# Designing a minibinder for a carboxypeptidase regulatory-like domain

The surface this binder covers is made mostly of loops and short strands, where acidic side chains lie among aromatic rings and exposed backbone groups. It belongs to a carboxypeptidase regulatory-like domain-containing protein from Planctomycetaceae. The binder is a helical miniprotein of 72 residues.

Target sequence: MKRHFYILLITVSVITGCEGRTKIAGTVADGTGTLIENAQVKLKTNDPDFTEENQFVSECTTEADGEFDVAITHQPSSSLKLTFSVIKDGYKPHTEEIDAGYFDDNRKVTLEKK

Starting binder: SPRYKTLSDFLNAIRVDMVKKGLAKEYDEVVKEGDGDAYRVLDALRELAEVSDNPDFVMKVIYQLINWIEQQ

Folding the sequences together gives this model.
């Protein structure tokens, strides 16, 4: 309880009014509309000021209802690019470049079988 | 295994980029002042951003630390 309170206070103090955020949430399905569980979903920054190992990653796997939610808080930037990917064995990977500040909380991703 | 399991892992990783930006001395001071505490590291980075010739990069490091803290 107290640790979360301190984290909240520090976060608010550092980022008040000047943060960027990129968020994608939605569902993953196949071409017939069947929801896909256990797909790997990843959002990653491609910031040239950092090595690949230090890029920020938000990731999850889809639940039984195919749902996912990934988000990264970053500096305000009109030029920062991110990579959004969805991977599941037996399917062609979905990979997409995202501009910083992109927000979609009803994203539908369709995977194609290999 | 995850690269950023501990604060030490995070700091070791970020050192590479701080040195590339010419902030090796400042990195050492941040680690020393941080004394193994993520919130102290955050405060030291905020102080550095106020005086650094490269405040935009230091702010990026601050956001990296904030995201790491939120993932714990």
């Amino acid at each position: 309880m107290k640790r979360h309170f301190y984290i909240l206070l520090i976060t608010v103090s550092v980022i008040t009014g000047c943060e960027g955020r990129t968020k994608i949430a939605g569902t993953v399905a196949d071409g017939t509309g069947t929801l896909i569980e256990n797909a790997q979903v990843k959002l990653k920054t491609n910031d040239p000021d950092f090595t690949e190992e230090n890029q920020f990653v938000s990731e999850c796997t889809t639940e039984a209802d195919g749902e996912f939610d990934v988000a990264i808080t970053h500096q305000p930037s009109s030029s920062l690019k991110l990579t959004f990917s969805v991977i599941k064995d037996g399917y062609k990977p979905h990979t997409e470049e995202i501009d910083a500040g992109y927000f979609d909380d009803n994203r539908k991703v369709t995977l194609e079988k290999k | 295994s995850p690269r950023y399991k501990t604060l030490s892992d995070f700091l070791n990783a970020i050192r590479v980029d701080m040195v590339k930006k010419g902030l090796a001395k400042e990195y050492d001071e941040v680690v020393k002042e941080g004394d193994g505490d993520a919130y102290r590291v955050l405060d030291a980075l905020r102080e550095l951003a106020e005086v650094s010739d490269n405040p935009d990069f230091v702010m990026k490091v601050i956001y990296q630390l904030i995201n790491w803290i939120e993932q714990q």

All structures and outcomes here are computed, and none has been checked by experiment. Each mutant is built on the best design so far and compared with it, and its mutations are carried forward only if predicted affinity increases. Mutations always refer to the binder.

## 1. R46K

R46K leaves predicted affinity essentially unchanged. The arginine, in helix 3, has no consistent contact with the target, and the lysine only grazes target T11. Although the binder shifts, exchanging these positive side chains at the margin seems to matter little, and R46 stays.

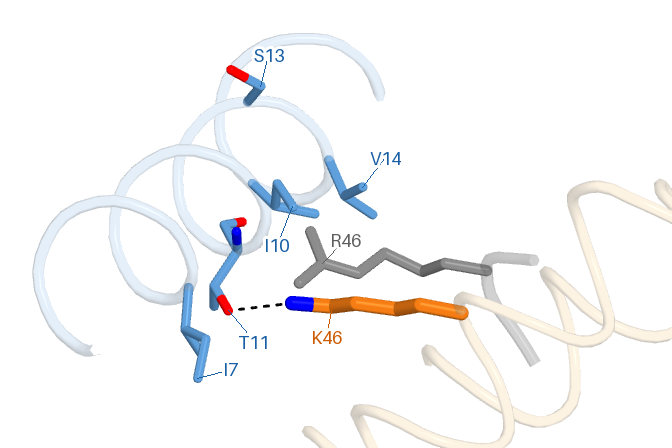
R46K near target I7, I10 and T11, with the old side chain in gray, the new one in orange and target residues in blue. In every panel, a dashed line is a polar contact in that particular model; the discussion ignores those that don't recur across predictions.

## 2. V16L/F57E

With V16L/F57E, predicted affinity decreases. V16 in helix 1 only brushes target T51, whereas F57 in helix 4 rests against target D49 and F50. The mutant cannot be placed reliably on the target. Trading a ring for a negative charge beside an aspartate is a plausible cause, though V16L may contribute.

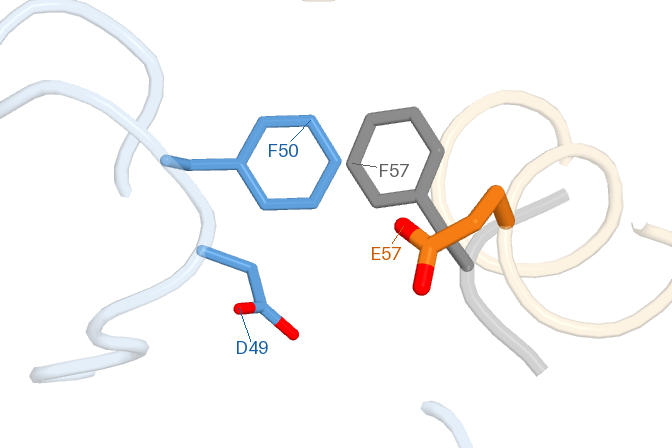
F57E beside target D49 and F50.

## 3. D17A/Y63R

Predicted affinity decreases sharply for D17A/Y63R. D17 in helix 1 lies against target F50 and T51, hydrogen bonding to the T51 backbone and to N54. Y63 in helix 4 covers target E19, T73, H74 and Q75. Alanine cannot make those side-chain bonds, and arginine lacks the ring. No dependable complex emerges, and either loss could be responsible.

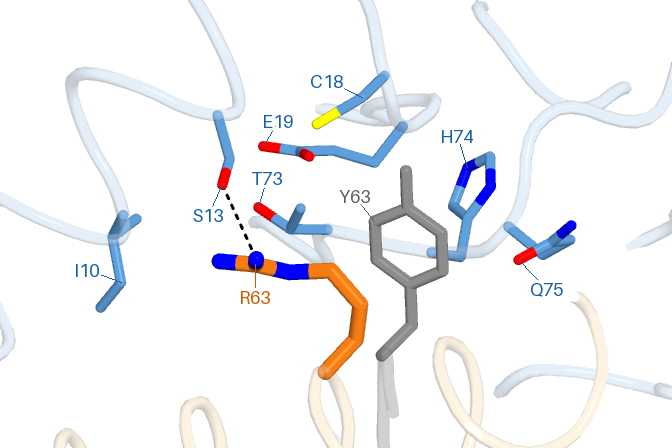
Y63R among target E19, T73, H74 and Q75.

## 4. D17F/K20L

D17F/K20L decreases predicted affinity. Both positions are in helix 1, where K20 only skims target T51. Phenylalanine is bulkier than D17 and cannot reproduce its hydrogen bonds to target T51 and N54. That may explain the result, but the mutant's binding mode is uncertain and the mutations are not separated.

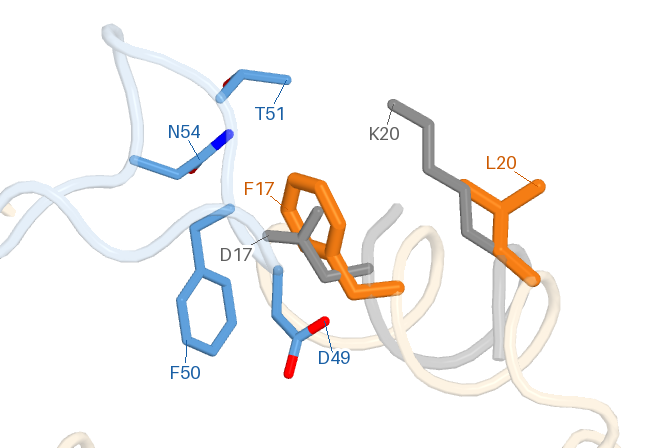
D17F/K20L facing target D49, F50, T51 and N54.

## 5. I14A/I69M

With I14A/I69M, predicted affinity increases, and this becomes the best design so far. Alanine in helix 1 gives up the contact I14 makes with target F50, while position 69 in helix 4 has no stable target contact before or after. The contacts do not explain the gain, and neither mutation can be credited alone.

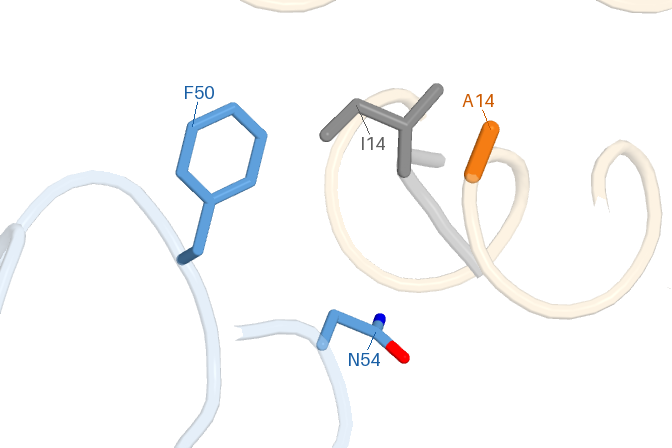
I14A near target F50 and N54.

## 6. R3Q

R3Q brings a large increase in predicted affinity and is kept. In the binder's N-terminal loop, arginine hydrogen bonds to the backbone of target E53 and Q55. Glutamine bonds instead to the backbone of target Q55 and V57 and settles against F56 and V57. Its shorter side chain, which both donates and accepts hydrogen bonds, probably suits this exposed backbone better.

Helix 4 adjusts too. Binder E70 gains a salt bridge with target R21 and binder Q71 meets target F56, while binder Y63 and Q64 lose contact with target P76 and F56, respectively.

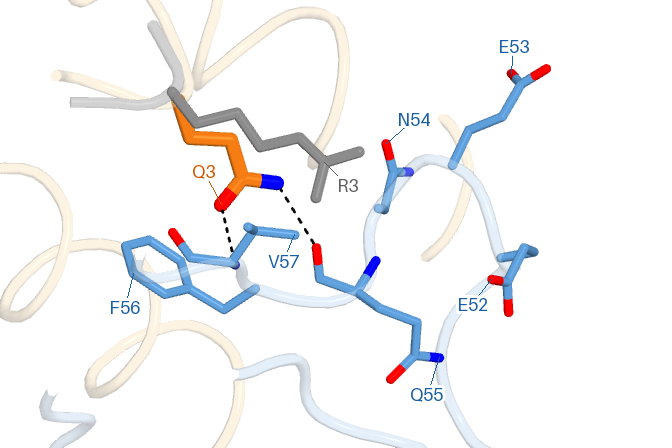
R3Q alongside the target segment from E52 to V57.

## 7. Y4P

Predicted affinity decreases with Y4P. This loop tyrosine makes only glancing contact with target E53 and N54, and proline makes none that persists. Yet the binder moves, losing the E70 salt bridge to target R21 and the Q71 hydrogen bond to the target V57 backbone. Proline's restricted geometry may reshape the loop and disturb how the whole binder sits.

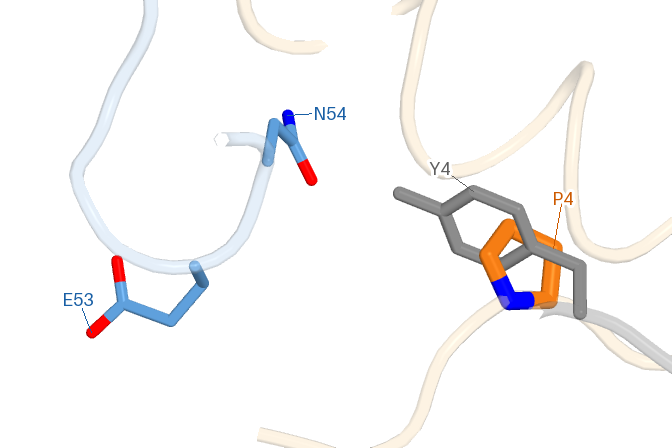
Y4P next to target E53 and N54.

## 8. Q3R/S8A

Q3R/S8A greatly decreases predicted affinity. The restored arginine bonds to the backbone of target E53 and Q55, giving up the V57 hydrogen bond and the F56 contact. Binder N67 and Q71 also leave target F56, although binder Y63 and Q64 reach it. Position 8 in helix 1 stays off the interface. Since mutant 6 isolates the opposite exchange, losing glutamine is the likely cause.

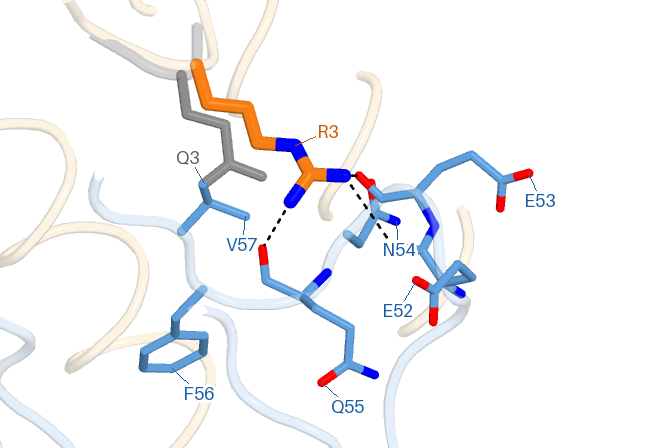
Q3R with target E53, Q55, F56 and V57.

## 9. A14M/Y39E

For A14M/Y39E, predicted affinity increases, and both mutations are carried forward. Methionine reaches target N54, which alanine does not. Position 39 in helix 3 has no lasting target contact in either design. Binder S1 gains a backbone-to-backbone hydrogen bond with target E59, and binder Y4 and D17 gain bonds to target N54 and T51, while binder Q3 and Q64 give up some contacts. Methionine may improve the fit against the target loop, but Y39E could also contribute.

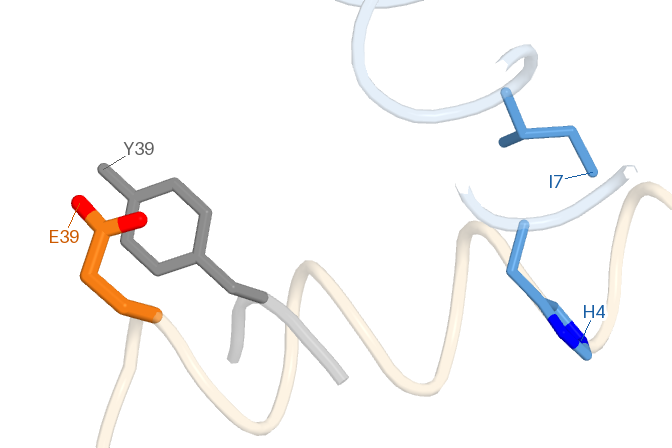
Y39E near target H4 and I7.

## 10. M14L/I66A

A large decrease in predicted affinity follows M14L/I66A. Branched leucine hardly reaches target N54, against which the longer methionine rests. In helix 4, I66 has no regular target contact, and alanine only grazes target T11. The binder shifts and its S1 bond to target E59 is lost, though other contacts form. Poorer reach at position 14 or weaker support within the binder at position 66 could be responsible.

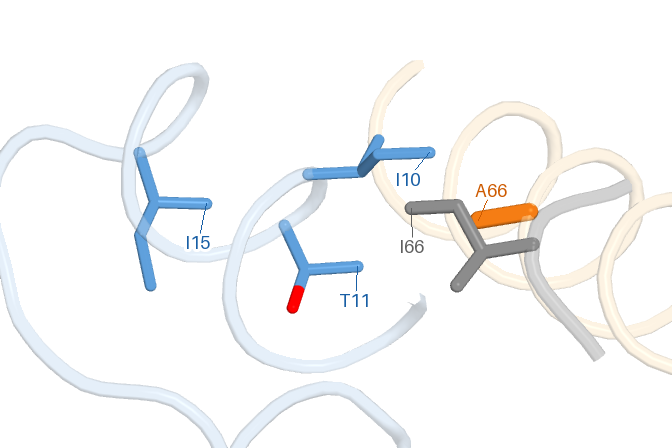
I66A near target I10, T11 and I15.

## 11. K60Y/Y63R

K60Y/Y63R decreases predicted affinity steeply. K60 in helix 4 forms salt bridges with target D47 and D49 and lies along F50 and Q75. Tyrosine cannot supply that charge, and Y63R removes the ring from the neighbouring patch. The mutant has no reliable placement, so the share of each loss is unknown.

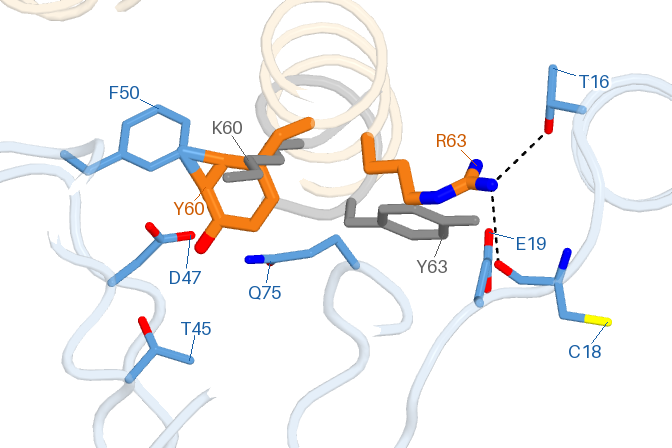
K60Y/Y63R with target E19, D47, F50 and Q75.

## 12. E47M/N67S

Predicted affinity decreases greatly with E47M/N67S. Position 47 in helix 3 remains outside the interface. N67 in helix 4 touches target T73 and hydrogen bonds to its backbone, whereas serine contacts target F56 instead. The binder's bonds to the backbone of target E59 and V57 from S1 and Q71 also disappear. Serine may be too short to hold target T73, though an effect of E47M cannot be excluded.

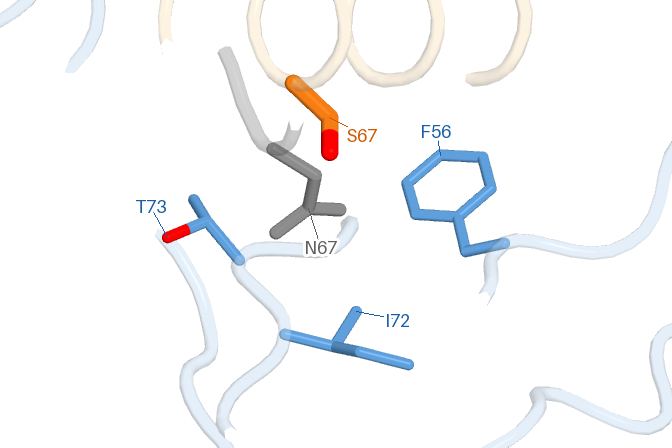
N67S beside target F56, I72 and T73.

## 13. Y63T

Y63T decreases predicted affinity. Threonine still touches target T73 and H74, adds F56 and hydrogen bonds to Q75, but it no longer reaches E19. The binder repositions, and its S1 and Q3 lose their bonds to target E59 and V57. This single mutation suggests that the broad tyrosine ring helps set the binder's orientation.

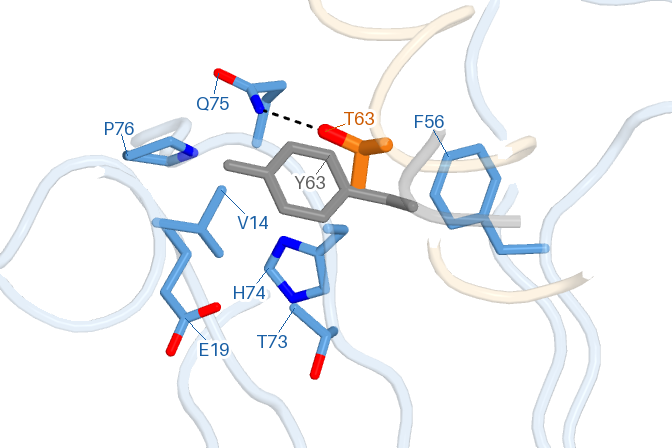
Y63T among target E19, F56, T73, H74 and Q75.

## 14. D17Y/F57L

With D17Y/F57L, predicted affinity decreases sharply. Tyrosine preserves the hydrogen bonds to target T51 and N54, and leucine keeps target F50 while losing D49. However, the binder shifts, and its S1, Q3 and A13 lose bonds to target E59, V57 and N54. The altered side-chain sizes may preserve local contacts at the expense of the overall fit.

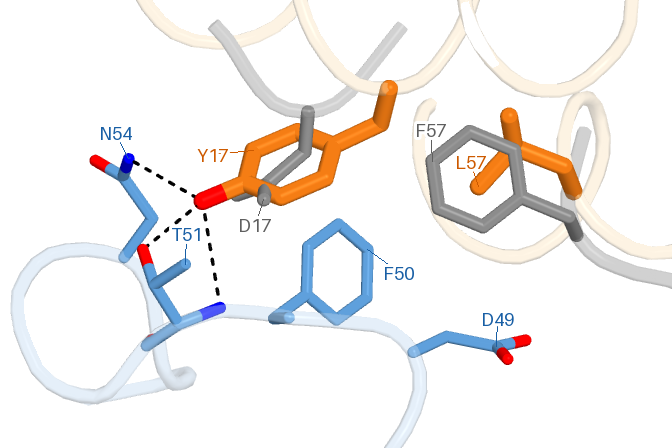
D17Y/F57L facing target D49, F50, T51 and N54.

## 15. K21E/Q64M

K21E/Q64M produces a large decrease in predicted affinity. K21 in helix 1 forms a salt bridge with target D49, and glutamate puts a like charge there instead. In helix 4, Q64 rests on target F56, which methionine only brushes. The salt bridge between binder E70 and target R21 also goes. Repulsion is a reasonable explanation, possibly compounded by looser packing.

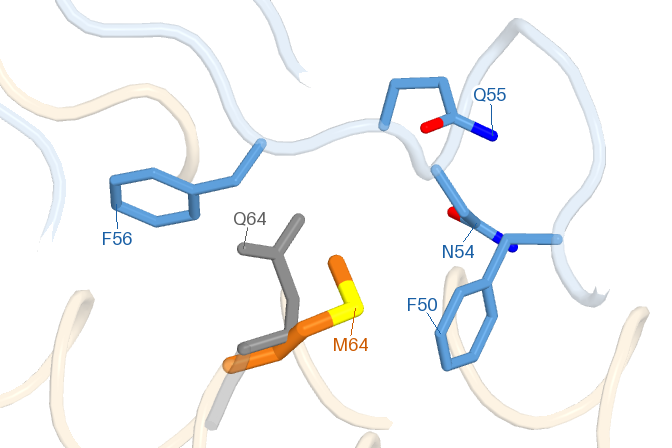
Q64M near target F50, N54, Q55 and F56.

## 16. K21Q/K60W

Predicted affinity decreases strongly for K21Q/K60W. Both lysines pair with target D49, and K60 also pairs with target D47. Neither replacement is charged, and tryptophan adds considerable bulk. The modelled complex is too uncertain to interpret, but the result fits a preference for positive charge beside this acidic loop.

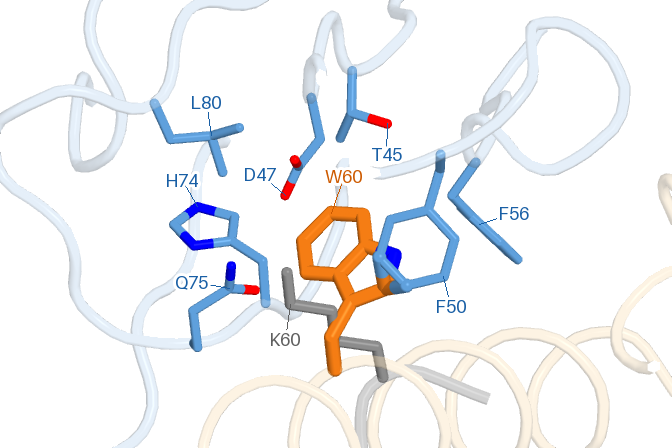
K60W with target D47, F50, H74 and Q75.

## 17. Q64L

Q64L causes a steep decrease in predicted affinity. Leucine retains contact with target F56 and adds N54, yet binder S1 and Q3 lose their bonds to target E59 and V57, and binder K20 leaves target T51. Together with the mutant containing Q64M, this suggests that a polar amide suits the position better than a hydrophobic side chain, even beside an aromatic ring.

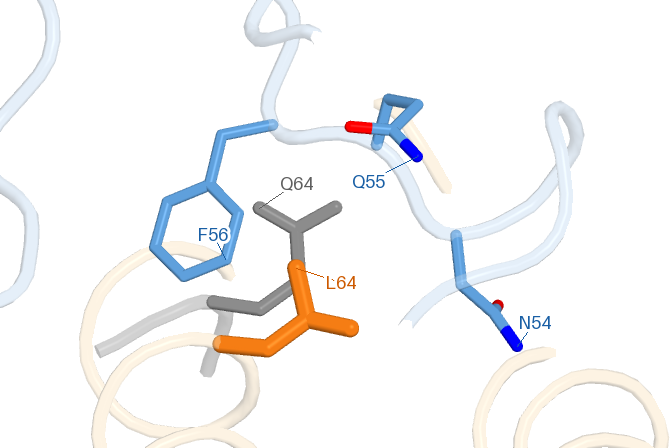
Q64L beside target N54, Q55 and F56.

## What this target wants from a binder

The best design overall is mutant 9, which carries R3Q/I14M/Y39E/I69M relative to the start. Its predicted affinity is much higher than that of the starting binder, and its interface is modelled with confidence.

Final binder: SPQYKTLSDFLNAMRVDMVKKGLAKEYDEVVKEGDGDAERVLDALRELAEVSDNPDFVMKVIYQLINWMEQQ

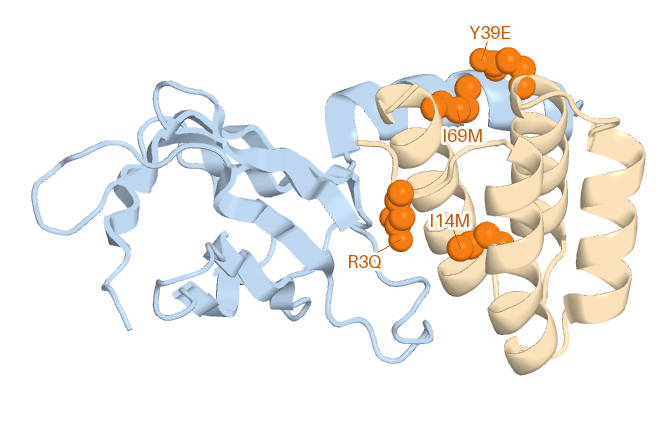
The final complex, with the target in pale blue, the binder in pale orange and side chains that differ from the start as orange spheres.

The predictions favor a binder whose N-terminal loop hydrogen bonds to the target backbone from Q55 to E59, with glutamine at binder position 3 as the clearest single gain. In helix 4, single mutations support the large aromatic Y63 over target E19 and T73 to Q75, and the polar Q64 against target F56.

The other preferences are less certain because they rest on paired mutations or contacts alone. Binder K21 and K60 supply positive charge to the target loop bearing D47 and D49, and binder F57 offers a ring to target F50. The binder's small, polar D17 and flexible M14 fit around target T51 and N54. The amides of binder N67 and Q71 bond to target backbone, and binder E70 pairs with target R21.

The predictions argue against negative charge near target D49 and, in the binder, against removing the interface lysines, placing proline at position 4, adding bulk at 17, shortening 63 or 67, or making 64 hydrophobic. They favor keeping the backbone hydrogen bonds of the binder's N-terminal loop over adding local contacts that displace them.